# Side-chain swaps in a minibinder against a DUF4382 protein

The surface this binder covers is a patch of strands and loops on a DUF4382 domain-containing protein from Cytophagales. It offers exposed backbone, small nonpolar patches and many lysines and arginines. All structures and binding effects here, however plausible, are computed rather than measured.

Target: MKITHYLPVAACIGALALSSCAADKTDATKLQVRMTDAPGDFQKVSLDVRQIEVHLKDEQDPNGWELLPFTPQALNILDYVNGRSALLVDTDFAPGDLKEIRLLLGPNSTVTTRDGVTYDLKTPSGQTSGVKLKLNKATLKERETFQLLLDFDVAKSIVQRGKWRPGDDKKERFILKPVIRVIAQDIAGGLRGTVTPTASLPQILAIRASITPADTFSTSADASGGYQLSSLPSGVYRVEFFPTTTAPANQPVYKNVVRTDITVTNNQITELGQTKLD

Starting minibinder, 94 residues: DDYDVDADFDFDEDNNILIITIYPKDGVDLPIDSLKGVVIVVDEDGMMDQYEYKANGDTAEVQVDIDKGIYTVVIFYPDEDGDEDWIEFTYRRN

Computed backbone of the complex, before any changes:
């Protein structure tokens, strides 16, 4: 039995070789890079992801690019819906401002159409292609976890040749025109609770208005009236509860409820308890 | 009929800028309001830059700062159905 799990992080901490000081993990940021998608009209989309790099300095400094620890892989991006995402990178990293992130894609990306046929997804040059994404307000703070969420827009990023017909070269049907949104955020907290009556089939909306534009997150209660909002940035929220049904004539009317000053803290789930809509 | 486009490339030595002029192909009735899209310019290292374009008058123009080298230029444009198509060029700056 081999012990292979212990050292990838320790090997990456060259700072431990600098002195007899204690390990500098208390000064580091935990940097996570995740990928999700906006849905498109495909059965499968496989991206050939080779490298991920970030730039901590002014984008004009050619020495500012740093390679993140990432294992080259084919990523099926359509597996990541309903708030799911693929974790691509989870590493200790230096504090500072991130200016850019880039993905290097290899030549082996594919798409599978609804009829089950797989085609090459051509990169513009037909070779390894770099996609650069500029970041705003991406400050990595000591002793915190910071997340970059890359939202790949399948419908806009994958162009089917309008003139392509059955019998034409299958390698020329689809080309990549990358449309990727980057969301930079602190690692998330959450909210949970229950809502009654369960027959109200309530919707829950959490609004962080301390930023412009406001962050807004929503979910629905389950059959037992339970709900949870996950992946919420830390901050102060207004939480709104809405019935989606009408009460029976001989019962109390359902009403909207608003709760304010709800604090979400990183790595914690804030418990709201029961909220009654009658 | 299908829409189609063509492009001319002119290097402006005074400003060190490649000027890409995009226009409907001869014999194609492409409405000027439909002459819009994206140009991707790929350098020898594979790094992509994207440029949006929209017609001003009878043509659209994209200006690209480039160094010496070989570039792949991919021009996306709409077809009649509102989908997209593209053409591809190789450009060498000597």
């Amino acid at each position: 039995m081999k012990i292979t799990h212990y050292l990838p992080v320790a090997a990456c901490i060259g700072a431990l070789a600098l002195s007899s000081c204690a390990a500098d993990k208390t000064d580091a940021t935990k940097l996570q890079v995740r990928m999700t998608d906006a849905p498109g009209d495909f059965q499968k989309v496989s991206l050939d992801v080779r490298q991920i790099e970030v730039h901590l300095k002014d984008e004009q400094d050619p020495n500012g690019w740093e390679l993140l620890p990432f294992t080259p892989q084919a990523l099926n991006i359509l597996d990541y819906v309903n708030g799911r995402s693929a974790l691509l990178v989870d590493t200790d990293f230096a504090p500072g401002d991130l200016k850019e992130i880039r993905l290097l894609l290899g030549p082996n990306s594919t798409v599978t159409t609804r009829d089950g046929v797989t085609y090459d997804l051509k990169t513009p040059s037909g070779q390894t292609s770099g996609v650069k994404l500029k970041l705003n307000k991406a400050t990595l703070k000591e002793r915190e976890t910071f997340q970059l969420l890359l939202d790949f827009d399948v419908a806009k990023s994958i162009v089917q040749r309008g003139k392509w017909r059955p019998g034409d070269d299958k390698k020329e049907r689809f080309i990549l025109k990358p449309v990727i949104r980057v969301i930079a955020q602190d690692i998330a907290g959450g909210l949970r609770g229950t809502v009654t009556p369960t027959a109200s089939l309530p919707q829950i909306l959490a609004i962080r208005a301390s930023i412009t534009p406001a962050d807004t997150f929503s979910t629905s209660a389950d059959a037992s009236g339970g709900y949870q909002l996950s992946s919420l940035p830390s901050g102060v929220y207004r939480v709104e509860f809405f019935p989606t049904t009408t009460a029976p004539a001989n019962q109390p009317v359902y009403k909207n409820v608003v709760r304010t000053d709800i604090t979400v803290t990183n790595n914690q789930i804030t418990e709201l308890g029961q909220t009654k809509l009658d | 009929d299908d829409y189609d486009v063509d492009a001319d490339f002119d290097f402006d030595e005074d400003n060190n800028i490649l000027i890409i002029t995009i226009y409907p192909k001869d014999g194609v009735d492409l409405p000027i309001d439909s002459l819009k899209g994206v140009v991707i310019v790929v350098d020898e290292d594979g790094m992509m830059d994207q440029y949006e374009y929209k017609a001003n008058g009878d043509t659209a123009e994209v200006q690209v700062d480039i160094d010496k080298g070989i570039y792949t230029v991919v021009i996306f444009y709409p077809d009649e159905d509102g989908d997209e198509d593209w053409i591809e060029f190789t450009y060498r700056r000597n």

Residues numbered above 100 belong to the target, and the rest to the binder. At the start, binder strand 4 forms backbone hydrogen bonds with target G130, and strand 7 with G162. Between them, binder side chains cover P124, V159, I175 and K177. Each step makes paired swaps in the best design so far.

## Step 1: M48W and E84L

When M48W and E84L are introduced, predicted binding declines sharply. Binder M48 lies against target P124, S129 and P178, while E84 forms a salt bridge with K177. The variant has no reliable placement on the target. Tryptophan may be too bulky and leucine cannot form the bridge, but either swap could be responsible.

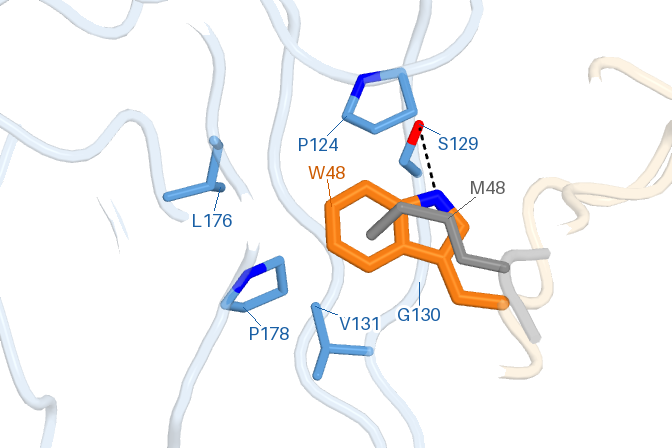
M48W near P124, S129, G130 and P178, with the old side chain gray, the new one orange and target residues blue. Here and below, any dashes link polar atoms that lie close in one sampled model; the text follows the consensus of the predictions, so the two can differ.

## Step 2: I40L and M47R

The binder carrying I40L and M47R is predicted to underperform the best design so far. On strand 3, I40 rests on target P124 and K177, which leucine only grazes. R47 gives up methionine's contacts with G130 and K132 and brings a positive charge close to R102. Looser packing and repulsion may both contribute.

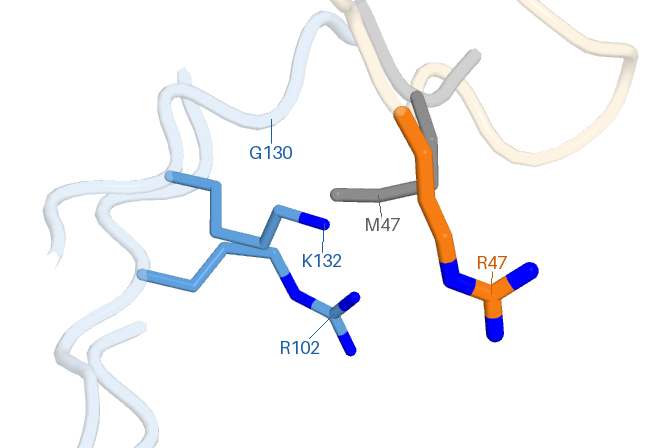
M47R beside target R102, G130 and K132.

## Step 3: G46N and E84D

For G46N with E84D, the computed verdict is a badly impaired binder. Both positions make backbone hydrogen bonds, G46 with target G130 and E84 with G162, and the variant's pose is uncertain. Asparagine may crowd a spot suited to glycine, or the shorter aspartate may fit poorly against V159.

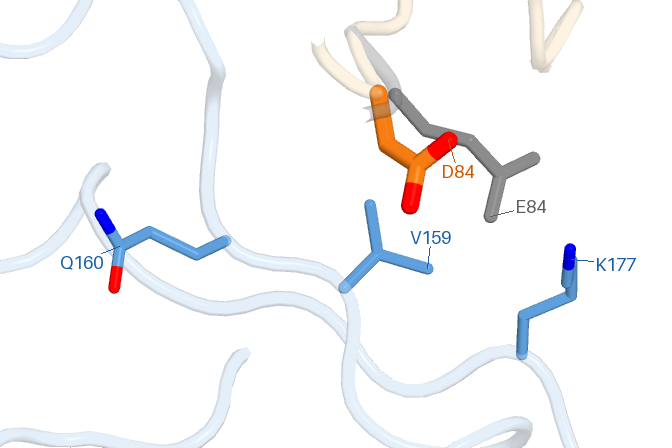
E84D laid onto the earlier pose, near target V159, Q160 and K177.

## Step 4: D49Q and V74R

If D49Q and V74R go ahead, the best design so far is expected to remain much the better binder. Glutamine removes the charge that D49 pairs with target K132. On strand 6, arginine replaces a small nonpolar contact with P124 by a long, charged side chain. Either could explain why no dependable complex emerges.

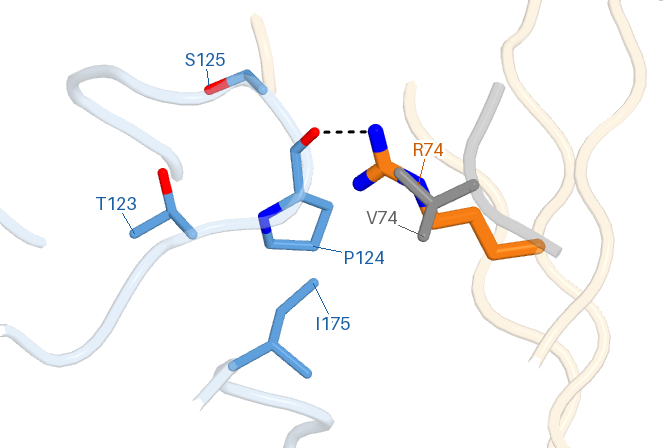
V74R near target T123, P124, S125 and I175.

## Step 5: M48I and E84K

With M48I and E84K, predicted binding improves, and both swaps are carried forward. I48 keeps methionine's packing and its backbone bond to target G130. K84 still lies on V159 and bonds to G162, but the bridge to K177 goes, as does the one from D49 to K132. Branched isoleucine may steady the strand, though the contacts do not explain the gain.

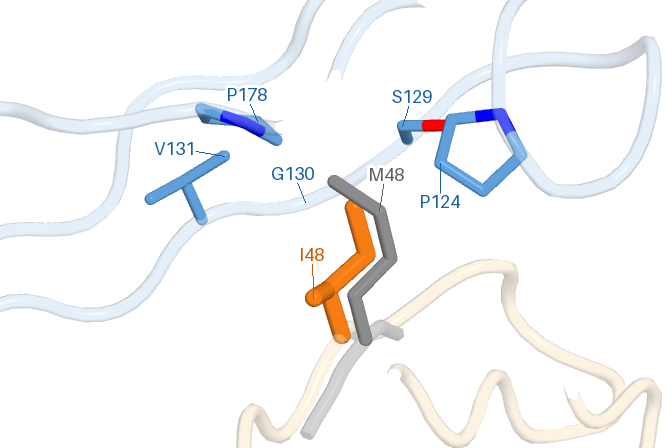
M48I among target P124, S129, G130 and P178.

## Step 6: M47E and Q50W

Carrying M47E and Q50W, the binder falls far behind the best design so far in predicted binding, and its position becomes unclear. Glutamate might seem suited to target R102 and K132, but methionine's packing there may matter more than charge. Tryptophan also removes the amide of Q50, which hydrogen-bonds to the backbone of P178.

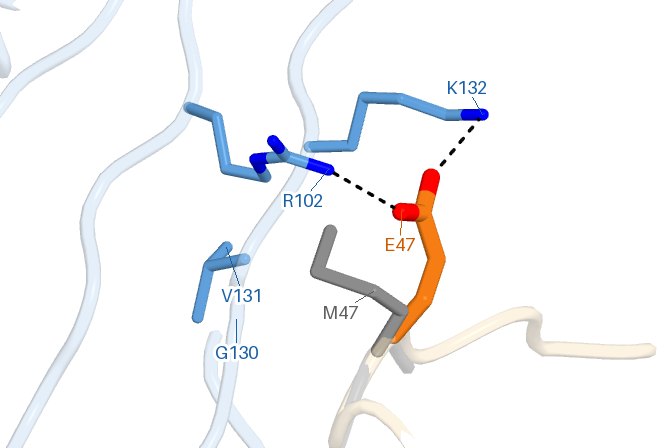
M47E beside target R102, G130 and K132.

## Step 7: F76H and W86M

The predicted verdict on F76H with W86M is a much weaker binder. Both original rings cover target V159 and I175, with F76 also reaching K177 and W86 reaching R161, E172 and F174. No trustworthy pose remains, plausibly because polar histidine and slimmer methionine cover this patch poorly.

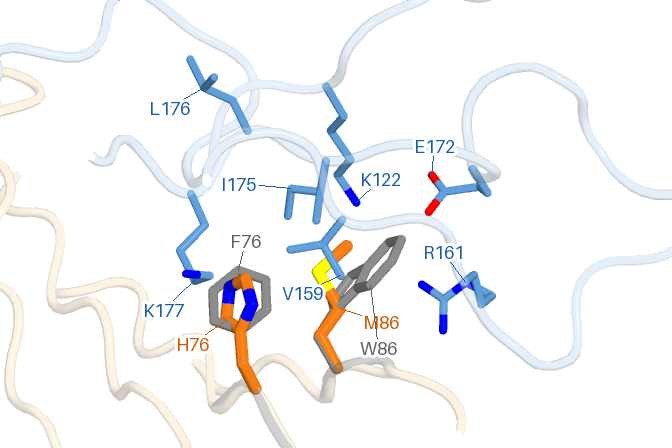
W86M and F76H laid onto the earlier pose, near target V159, R161, I175 and K177.

## Step 8: F76H and D85T

Should F76H and D85T go ahead, the best design so far is predicted to stay well in front. Again the binder cannot be placed with confidence. The recurrence casts suspicion on histidine, but threonine also removes the charge that D85 pairs with target R161.

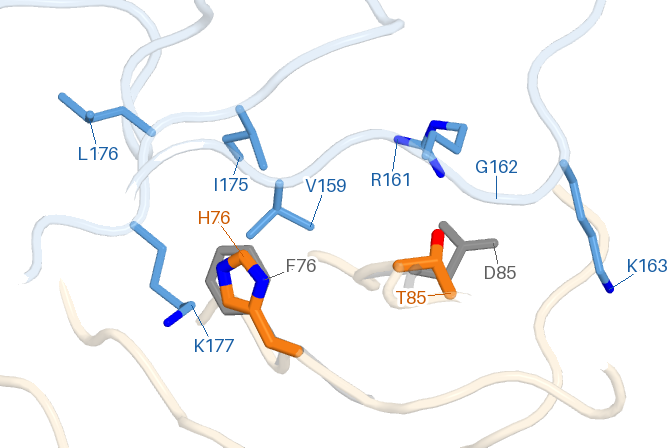
F76H and D85T laid onto the earlier pose, near target V159, R161, I175 and K177.

## Step 9: E44S and K84E

When E44S and K84E enter the design, predicted binding drops steeply. Loop position 44 has no lasting target contact with either side chain. E84 restores the salt bridge to K177 and keeps its contacts with V159 and G162, so the contacts leave the drop unexplained. An added salt bridge does not guarantee a better prediction.

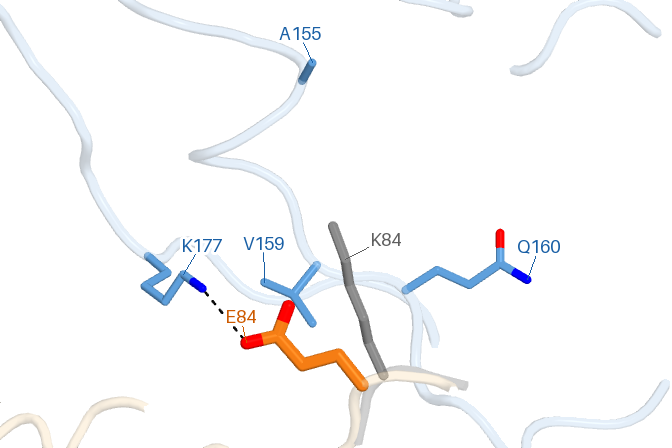
K84E near target A155, V159, Q160 and K177.

## Step 10: E44S and Y77A

The binder with E44S and Y77A outperforms the best design so far in predicted binding, and both swaps are kept. Neither position touches the target consistently, before or after, but D49 regains its bridge to K132, suggesting an indirect effect. Since E44S appears here too, K84E is the likelier cause of the drop in step 9.

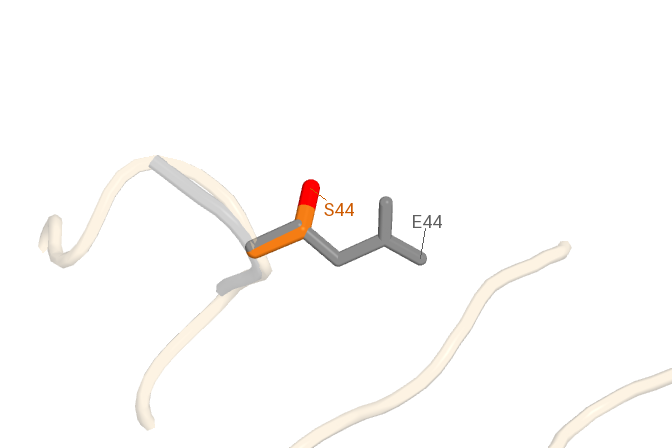
E44S, with no target residue close enough to be drawn.

## Step 11: I40W and Q50F

For I40W with Q50F, the modelled result is a severely impaired binder. It has no well-defined pose. Tryptophan may overfill the space I40 occupies against target P124 and K177, and phenylalanine cannot reproduce glutamine's hydrogen bond to P178.

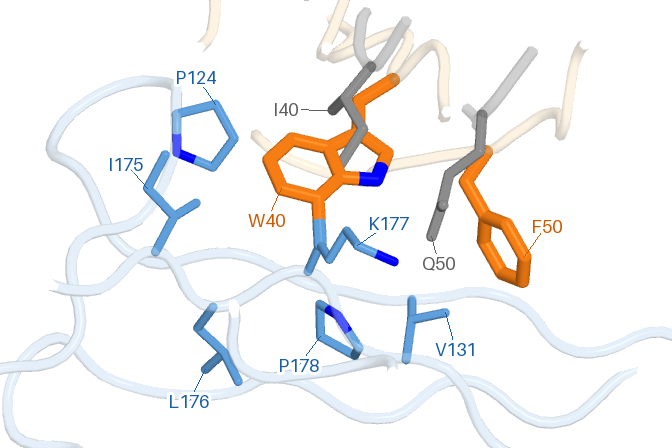
I40W and Q50F near target P124, I175, K177 and P178.

## Step 12: Q50I and K84E

If Q50I and K84E are made, the best design so far is expected to bind far better than the variant. I50 loses the hydrogen bond to target P178 and hardly reaches it. E84 bridges to K177 but loses its backbone bond to G162, and M47 slips off K132. The lost hydrogen bonds may outweigh the recovered bridge.

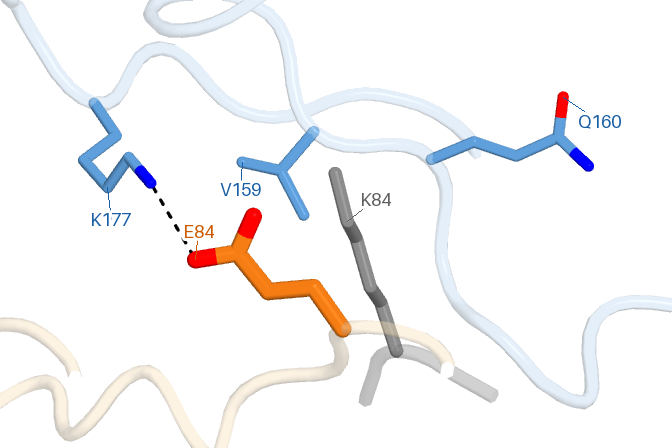
K84E beside target V159, Q160 and K177.

## Step 13: Q50M and V74A

Introducing Q50M and V74A greatly lowers predicted binding and leaves the pose unresolved. Methionine has roughly glutamine's length but no amide to offer target P178, while alanine shrinks the side chain covering P124. Every replacement of Q50 accompanies a large loss, though always with a second swap.

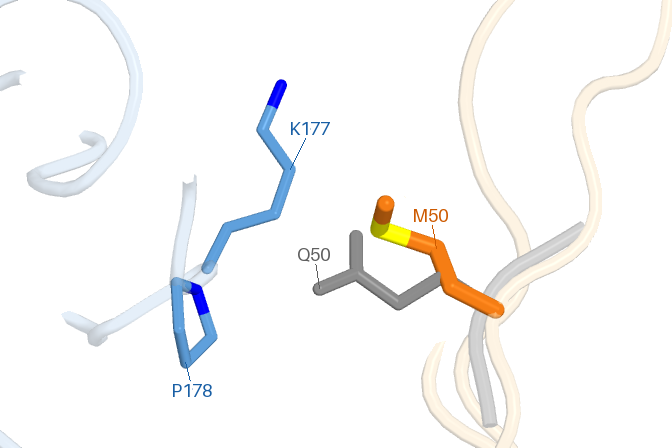
Q50M laid onto the earlier pose, near target K177 and P178.

## Step 14: D2A and F76I

The binder carrying D2A and F76I roughly matches the best design so far in predicted binding, and is not adopted. Loop position 2 bonds to target K163 through its backbone, which alanine preserves. I76 keeps V159 and K177 but loses I175, and W86 loses its backbone bond to R161. Set against the histidine variants, this suggests that nonpolar character matters more at 76 than a ring.

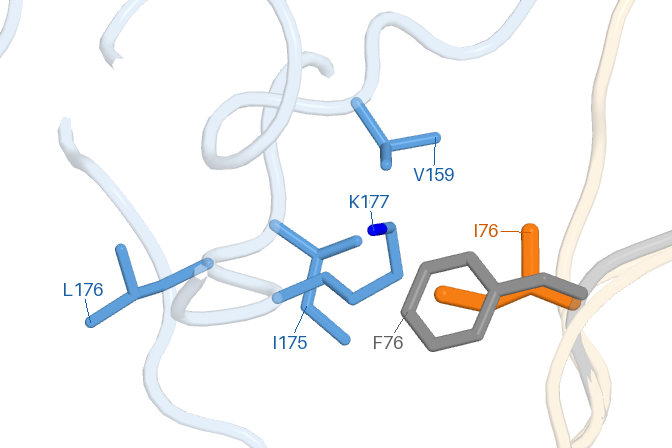
F76I near target V159, I175, L176 and K177.

## Step 15: V42I and E88K

The computed verdict on V42I with E88K is a far poorer binder. V42 sits against target P124 and S125, where isoleucine adds bulk. E88 pairs with K122, which lysine would be expected to repel. With no credible pose, their effects cannot be separated.

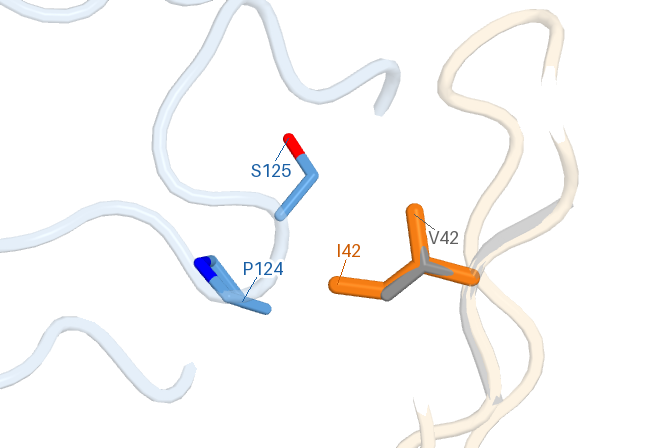
V42I laid onto the earlier pose, beside target P124 and S125.

## The resulting design

The best design overall comes from step 10 and carries E44S, M48I, Y77A and E84K. It is predicted to bind far better than the start, with a confidently modelled interface.

Final sequence: DDYDVDADFDFDEDNNILIITIYPKDGVDLPIDSLKGVVIVVDSDGMIDQYEYKANGDTAEVQVDIDKGIYTVVIFAPDEDGDKDWIEFTYRRN

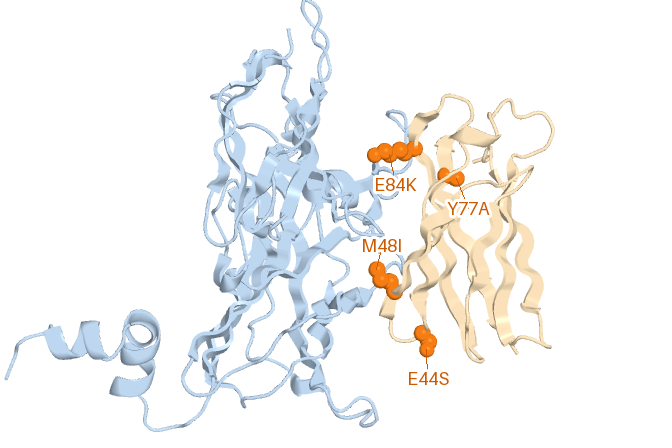
The whole final complex, with the target pale blue, the binder pale orange and side chains that differ from the start as orange spheres.

## What this target wants

Because swaps come in pairs, each preference is an inference. The predictions favor backbone hydrogen bonds from binder G46 and I48 to target G130, and from K84 to G162. Around P124 they favor modest nonpolar side chains: I40, V42, I48 and V74. The V159 and I175 patch suits W86 and phenylalanine at 76, where isoleucine also appears tolerated.

Among polar contacts, the predictions favor Q50 reaching the backbone of P178, and the acids D49, D85 and E88 facing K132, R161 and K122. Charge matching has limits, however: designs with lysine at 84 fare better than those with glutamate despite nearby K177, and those with methionine at 47 better than those with either charge.

The predictions argue against tryptophan at 40 or 48, histidine at 76, replacing glutamine at 50, and new positive charges facing R102 or K122.